Scientist: The target is a DUF1934 family protein from Bacilli bacterium.

Target sequence: MSLSIEIKFKMIISHDTQKMEIDFIETGSKYHKNNKTYLKFKEPIIDTNEYNDLTLICSNDAITIIRNGKMRMHQHFYLHEFTTGYYTNEYITTEIKTYTNEYQFTNDFLYLDYDLYIEENKIGRYQMEVRIKGVDYEQGIPITSED

Starting antibody Fv, numbered sequentially along each chain: VH: EVQLVQSGPELKKPGASVKVSCKASGYNVRGDYLNWVRQAPGQGLEWMGWITMGDGDTTYADDFKGRFVFSLDTSVSTAYLQISSLKAEDTAVYYCERAYGIDNWGQGTLVTVSS VL: DIQVTQSPSSLSASVGDRVTITCITSTDISSWLNWYQQKPGKVPKLLISGATILQPGVPSRFSGSGSGTDFTLTISSLQPEDVATYYCLQQNPEGGTFGQGTKVEIK

The predicted pose of the binder on its target:
């Protein structure tokens, strides 16, 4: 069963002494399949009207993040492990590696802390927080605006 | 170098079982999704389903729910396809391949089911 | 399962011709569609991922287009080495479905 949800997304990206924050609120969907929770929502691309399609596939000790837009990106995360992901665009498919420092997943909250590596060089630390809230509506019928 | 190496061809009688292996090497297989694909002689490709190489979670296409079982031995990074109660129409080449547009295919395993 | 209808099932064209192959899905799959080429006796080869992303080493005469439910593989100028069977695969995060295939021949 697919459930409409509100996603509050926040990511802190740390590189050397610099930090960047990305946050947004979007609607999406949540459902369960094969003992995994799927979260699907659009990720806005900063300073554009374009979006990536983002799918989070969450289990107790693992998460997969798949991003699809003008490129495709696969990131796989197992708590306390190095894992290999991929980035593909029109010119190249390249490996990316991640080490997962922390992963927490509950019914309404997801937290992921990882280090990103390209060619054995640490590129940065990424701290992602996703808050999940069910969207209210009456029997699947939109609430009519008042006159 | 990333490789998917499958077990050799099989000749079986109807009603028997077969187990095809697909050994992955040259990358960290944990988190990878591995498709199983069937191609009967002179026919097109059929997506049978996939298995996650980390936790062994499976998804089967509707036509392959039943006699077809995917499994995983993580200690040797090897996925298996087992087909029970073989029928003549199971005669095909069976491929493993990495999902999500990653172009790594096993060489294929011919399974022939003949009286 | 998501249905995929690929057309035509076969075609015959001259060297230099523009060739188009289409796949239509039963539900919106965004851009989760791949195109494969298979020559007789060979394993399939990925040409296009994500509906439009040309794979490294694939000739630039190949291109993919579409999003949602309607997808097209185009060969801008058919060459003798392009004789093969072509397949689309929808592979969203929930599962996959191949099209029936299109056999391409030279007149």
């Amino acid at each position: 069963m697919s459930l409409s949800i509100e996603i509050k997304f926040k990511m802190i990206i740390s590189h050397d002494t610099q930090k960047m924050e990305i946050d947004f609120i979007e609607t999406g969907s949540k459902y369960h399949k094969n003992n995994k929770t799927y979260l699907k929502f659009k990720e806005p691309i900063i300073d554009t009207n374009e979006y990536n399609d983002l799918t989070l596939i969450c289990s107790n000790d693992a998460i997969t993040i798949i991003r699809n837009g003008k490129m495709r990106m696969h990131q796989h995360f197992y708590l306390h492990e190095f894992t290999t992901g991929y980035y593909t665009n029109e010119y190249i498919t390249t490996e990316i590696k991640t080490y997962t420092n922390e992963y927490q997943f509950t019914n309404d909250f997801l937290y992921l802390d990882y280090d990103l590596y390209i060619e054995e060089n640490k590129i940065g630390r990424y701290q992602m927080e996703v808050r999940i809230k069910g969207v209210d509506y009456e029997q699947g019928i939109p609430i009519t605006s008042e006159d | 170098e990333v490789q998917l190496v499958q077990s050799g061809p099989e000749l079986k009688k109807p009603g028997a079982s077969v187990k095809v292996s697909c050994k992955a090497s040259g990358y960290n297989v944990r988190g990878d999704y591995l498709n199983w694909v069937r191609q009967a002689p002179g026919q097109g490709l059929e997506w049978m389903g996939w298995i996650t190489m980390g936790d062994g979670d499976t998804t089967y296409a509707d036509d392959f729910k039943g006699r077809f079982v995917f499994s995983l031995d993580t200690s040797v990074s090897t996925a298996y396809l087992q087909i029970s109660s073989l029928k003549a129409e199971d005669t095909a080449v069976y491929y493993c391949e990495r999902a999500y547009g990653i172009d790594n295919w096993g060489q294929g395993t011919l399974v022939t089911v003949s009286s | 399962d998501i249905q995929v209808t690929q057309s035509p099932s076969s075609l015959s064209a001259s060297v230099g011709d523009r060739v188009t192959i289409t796949c239509i899905t039963s539900t919106d799959i965004s851009s989760w569609l791949n195109w494969y080429q298979q020559k007789p006796g060979k394993v399939p080869k990925l040409l296009i991922s994500g509906a439009t992303i040309l794979q490294p080493g694939v000739p630039s005469r190949f291109s993919g287009s579409g999003s949602g439910t309607d997808f097209t593989l185009t060969i801008s100028s058919l060459q003798p080495e392009d004789v093969a069977t072509y397949y689309c695969l929808q592979q969203n995060p929930e599962g996959g479905t191949f099209g029936q295939g299109t056999k391409v021949e030279i007149k």

Colleague: Every structure and effect on binding here is computed from a modelled interface rather than measured.

Scientist: What does heavy-chain I102P do to complex formation?

Colleague: It is predicted to favour it, so this variant becomes the parent. The isoleucine in CDR-H3 rests against target Y86, and proline keeps that contact while also reaching target T93. Its ring restricts the backbone, which may hold the loop in a suitable shape.

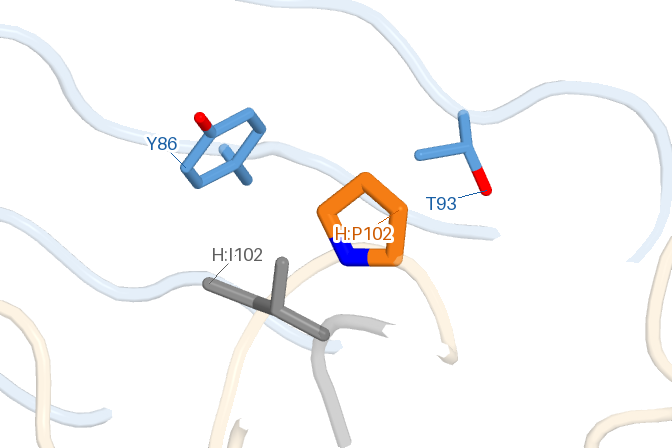
Heavy-chain I102P beside target Y86 and T93, with the old side chain gray, the new one orange and target residues blue. These views use one predicted model apiece and draw its polar contacts as dashes; the text counts only contacts that most of the models share.

Scientist: Is a variant with heavy-chain Y33F and Y100F stronger or weaker than the parent?

Colleague: Stronger, by prediction, and both carry forward. In CDR-H1, heavy-chain Y33 only grazes the target, whereas phenylalanine sits against target I66 and H74. Heavy-chain F100 keeps the tyrosine's contacts with those same residues and adds a backbone hydrogen bond to target H74. Shedding hydroxyls may suit this largely nonpolar patch, though the mutations arrive together and neither can take the credit.

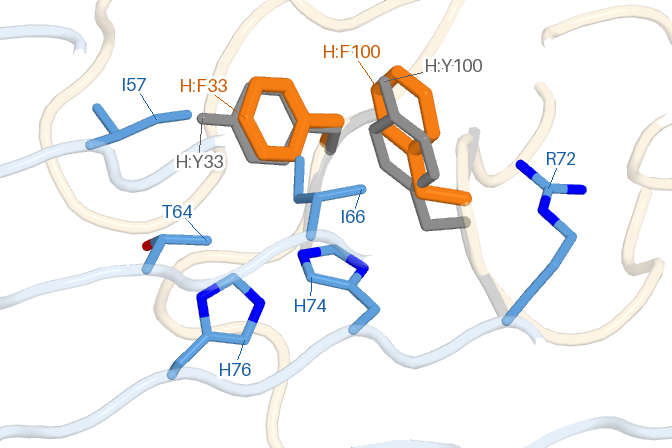
Heavy-chain Y33F and Y100F with target I57, T64, I66, R72, H74 and H76.

Scientist: Are heavy-chain F33N, R98S and P102S together beneficial, detrimental or neutral?

Colleague: Highly detrimental in the prediction, so the parent stays. Heavy-chain N33 trades aromatic packing for a hydrogen bond to target H76. Both serines lose hold of target Y86, which the arginine hydrogen-bonds to and the proline leans on, and the antibody shifts position. Small polar side chains probably cannot fill this part of the interface.

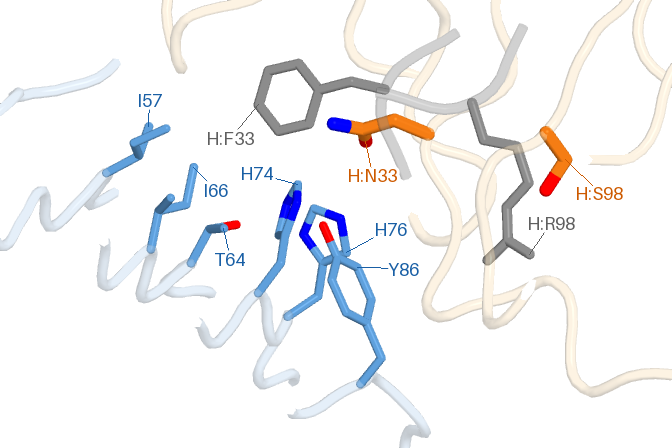
Heavy-chain F33N and R98S with target I57, T64, I66, H74, H76 and Y86.

Scientist: How does light-chain S30F affect complex formation?

Colleague: It is predicted to be disfavoured, and the mutation is dropped. The CDR-L1 serine hydrogen-bonds to target D53, while phenylalanine merely lies against it. A nonpolar ring is probably a poor neighbour for a carboxylate.

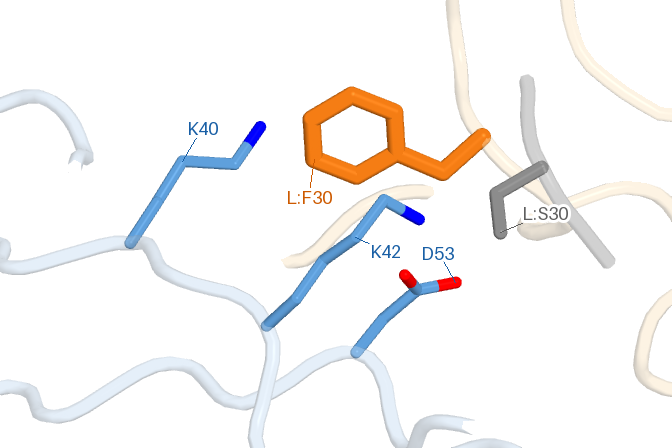
Light-chain S30F with target K40, K42 and D53.

Scientist: Do heavy-chain D57L and T58S with light-chain P56I make a stronger or weaker binder?

Colleague: A much weaker one is predicted, and none is kept. In CDR-H2, leucine still touches target N34 but loses the aspartate's hydrogen bond to it and the salt bridge to target K36. Heavy-chain position 58 makes little contact either way. Light-chain I56 fits against target Y91, I92 and T93 more closely than the proline does. The lost charge pair is a plausible cause, but it isn't isolated.

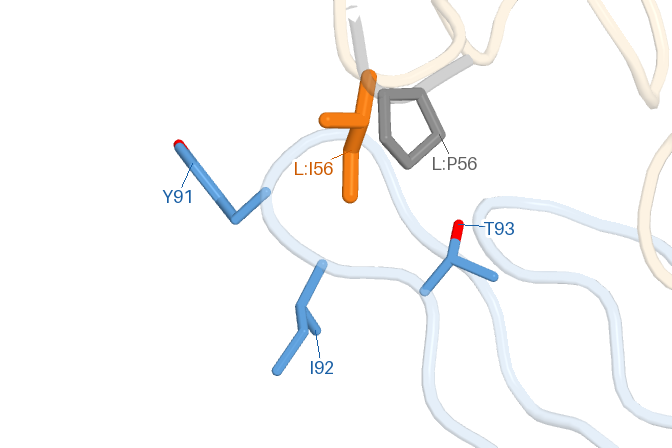
Light-chain P56I with target Y91, I92 and T93.

Scientist: Which label fits light-chain S31T?

Colleague: Beneficial, as modelled, and it joins the parent. Serine and threonine both hydrogen-bond to target N68 through backbone and side chain. Elsewhere, light-chain I53 loses contact with target M71, so the contacts don't explain the gain.

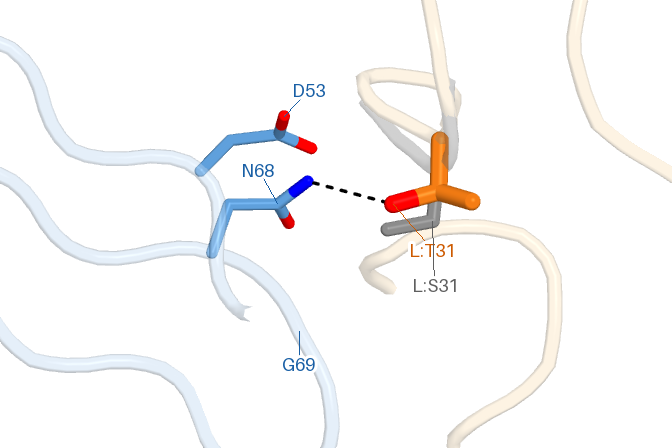
Light-chain S31T with target D53, N68 and G69.

Scientist: What happens to complex formation with heavy-chain P102I?

Colleague: It is predicted to be disfavoured, so proline stays. Isoleucine keeps target Y86 and adds target H74, but heavy-chain F33 loses its own contact with that histidine. The comparison again prefers proline, perhaps because loop shape matters more than extra reach.

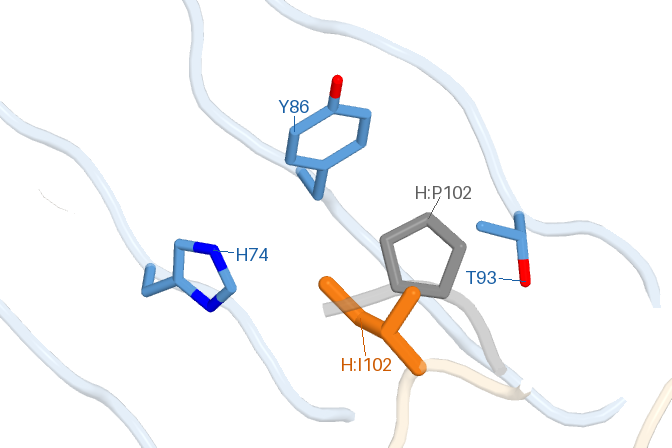
Heavy-chain P102I with target H74, Y86 and T93.

Scientist: Is heavy-chain N28D stronger or weaker than the parent?

Colleague: Predicted to be stronger, and it carries forward. The asparagine just brushes target T84, and the aspartate is similarly loose beside target F82, T83 and T84. Farther away, light-chain W32 and S49 gain hydrogen bonds to target D53 and R72, respectively. Any benefit may be indirect, since nothing local accounts for it.

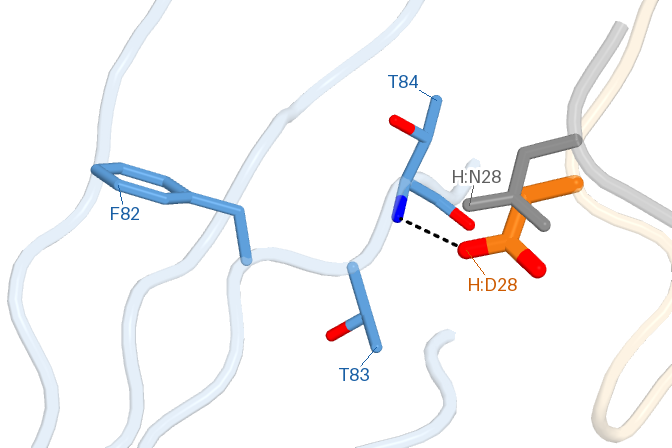
Heavy-chain N28D with target F82, T83 and T84.

Scientist: How would you label light-chain N34D, I53P and E94P together?

Colleague: Beneficial by prediction, and all three enter the parent. Light-chain D34 forms a salt bridge with target R72, which the asparagine hardly reaches. Light-chain P53 keeps the isoleucine's contact with target K70 but leaves that arginine. In CDR-L3, proline gives up the glutamate's salt bridge to target K40 and hydrogen bond to target Y31, and nestles against target Y31, K33 and Y38. Light-chain S30 also loses its bond to target D53. The new charge pair and proline's fit against the tyrosines may outweigh the losses, but their shares are unknown.

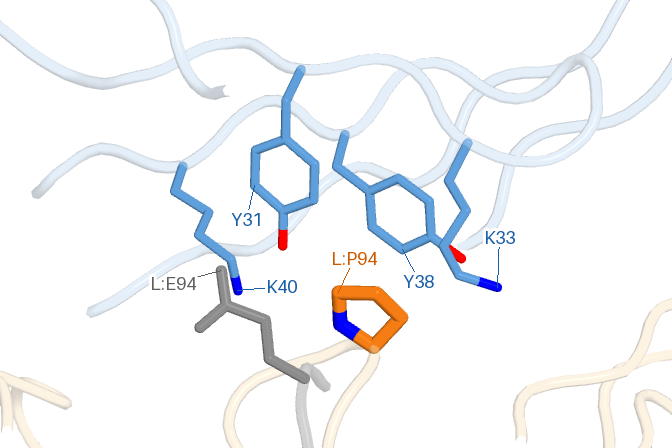
Light-chain E94P with target Y31, K33, Y38 and K40.

Scientist: Does light-chain T31S change complex formation?

Colleague: It is predicted to leave it essentially unaffected, so threonine remains. Both residues hydrogen-bond to target D53 and N68 through backbone and side chain. Threonine's earlier advantage doesn't show in this parent, which suggests its methyl group is not essential.

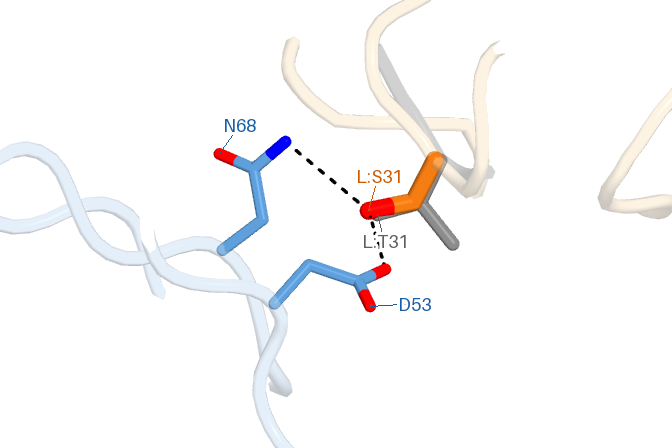
Light-chain T31S with target D53 and N68.

Scientist: Is heavy-chain P102R with light-chain T31P and L54F stronger or weaker?

Colleague: Far weaker in the prediction, so the parent stands. Light-chain P31 has neither a hydroxyl nor a backbone NH, and the hydrogen bonds to target D53 and N68 give way to simple contact. Heavy-chain R102 keeps target Y86 but loses T93. Light-chain F54 makes no lasting contact, where leucine skims target N89 and E90. The salt bridge from light-chain D34 to target R72 also goes. The lost polar bonds probably hurt, though no single mutation can be blamed.

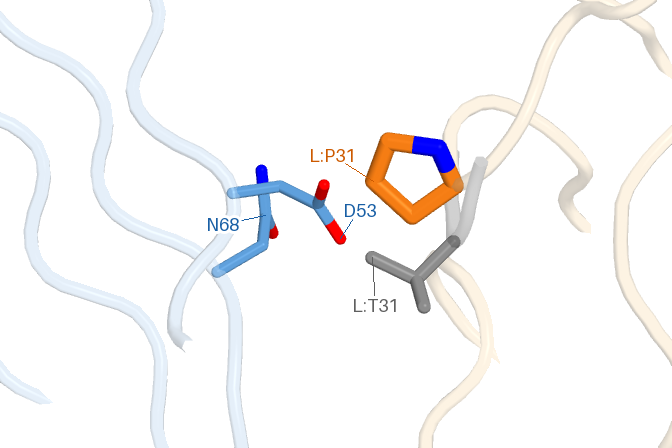
Light-chain T31P with target D53 and N68.

Scientist: Is heavy-chain F100Y beneficial, detrimental or neutral?

Colleague: Neutral, as computed, and phenylalanine stays. Tyrosine still lies against target I66 and exchanges packing on target H74 for a backbone hydrogen bond. Either ring seems to serve. That hints that heavy-chain Y33F mattered more in the earlier pair, although the parent has changed since.

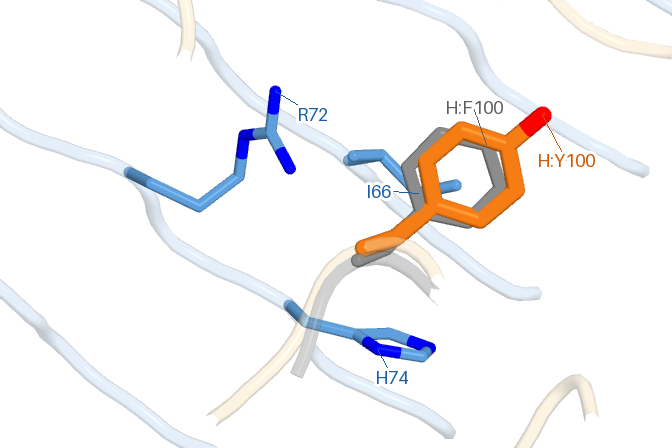
Heavy-chain F100Y with target I66, R72 and H74.

Scientist: What is the effect of heavy-chain D28Q on complex formation?

Colleague: Little or none is predicted, so aspartate stays. The longer glutamine hydrogen-bonds to the backbone of target F82 and T84 and touches target T83. Meanwhile, heavy-chain R30 loses its bond to target F82, so the changes may cancel. A negative charge doesn't appear necessary here.

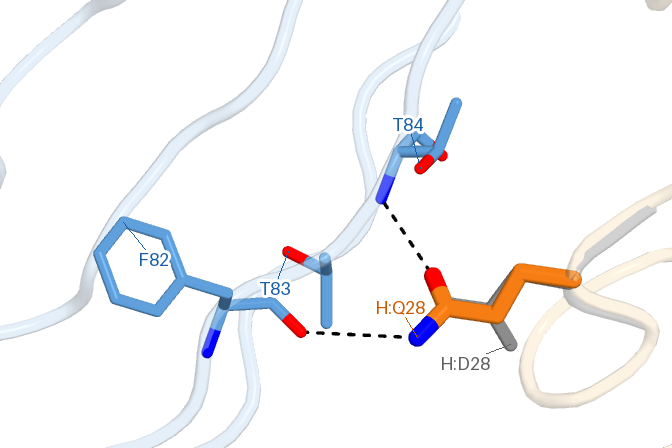
Heavy-chain D28Q with target F82, T83 and T84.

Scientist: Is light-chain L54K stronger or weaker than the parent?

Colleague: Neither: it is predicted to be about on par, and leucine remains. Lysine turns a glancing CDR-L2 contact into a salt bridge with target E90. An exposed charge pair may barely repay the cost of displacing water and restraining a flexible side chain.

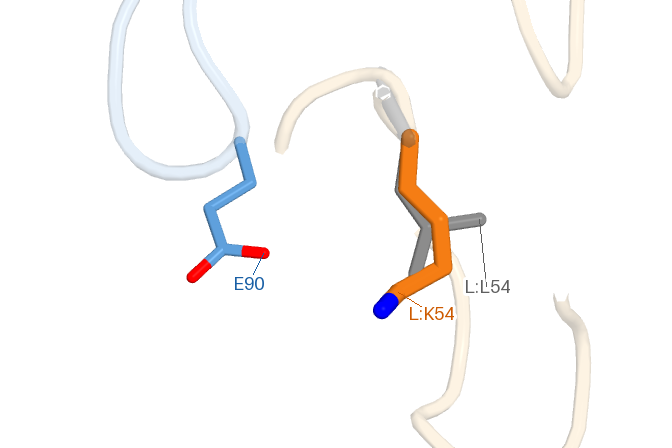
Light-chain L54K with target E90.

Scientist: What label goes to heavy-chain R30H, D57P and P102R together?

Colleague: Severely detrimental, by prediction, and they are discarded. Heavy-chain H30 loses the arginine's salt bridge to target E81 and hydrogen bond to target F82. Heavy-chain P57 leaves target N34 and K36 for target I57 and T64, while heavy-chain R102 only grazes target H74 and Y86. The antibody shifts, and heavy-chain D55 also parts from target K36. Removing several anchors at once probably unseats it.

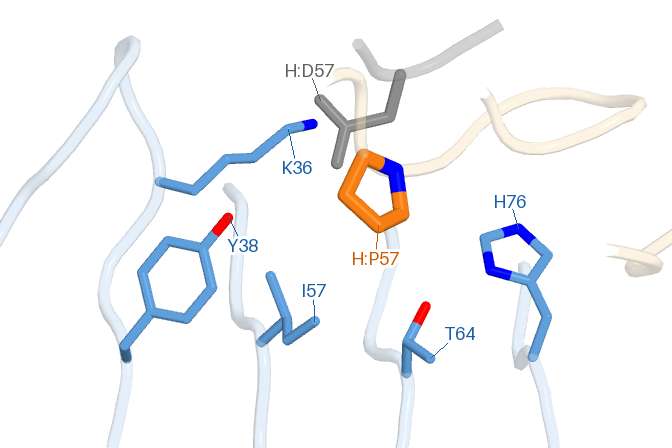
Heavy-chain D57P, with the old binder laid onto the new pose, beside target K36, Y38, I57, T64 and H76.

Scientist: Which design comes out best overall?

Colleague: The one with heavy-chain N28D, Y33F, Y100F and I102P, plus light-chain S31T, N34D, I53P and E94P. It is predicted to bind far better than the start, with a confidently modelled interface.

Its sequence is: VH: EVQLVQSGPELKKPGASVKVSCKASGYDVRGDFLNWVRQAPGQGLEWMGWITMGDGDTTYADDFKGRFVFSLDTSVSTAYLQISSLKAEDTAVYYCERAFGPDNWGQGTLVTVSS VL: DIQVTQSPSSLSASVGDRVTITCITSTDISTWLDWYQQKPGKVPKLLISGATPLQPGVPSRFSGSGSGTDFTLTISSLQPEDVATYYCLQQNPPGGTFGQGTKVEIK

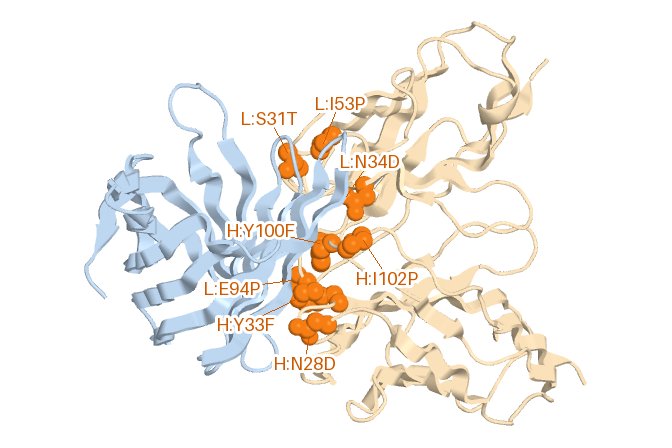
The final complex, with the target pale blue, the binder pale orange and side chains that differ from the start as orange spheres.

Scientist: So what does this target want from a binder?

Colleague: The predictions favour rings against its strands: phenylalanine at heavy-chain 33 and either phenylalanine or tyrosine at heavy-chain 100, around target I57, T64, I66 and H74, with light-chain W32 alongside. They prefer proline at heavy-chain 102 against target Y86, which heavy-chain R98 hydrogen-bonds to, and accommodate light-chain P94 against target Y31 and Y38.

Around those, the favoured designs match charges: heavy-chain R30 with target E81, heavy-chain D55 and D57 with target K36, and light-chain D34 with target R72. Light-chain 31 suits serine or threonine, bonding to target D53 and N68.

The predictions argue against phenylalanine at light-chain 30, and against combinations that remove those charge pairs, put proline at light-chain 31 or shrink the central side chains to small polar ones. Extra bonds at the edge, from heavy-chain 28 or light-chain 54, bring no predicted gain by themselves.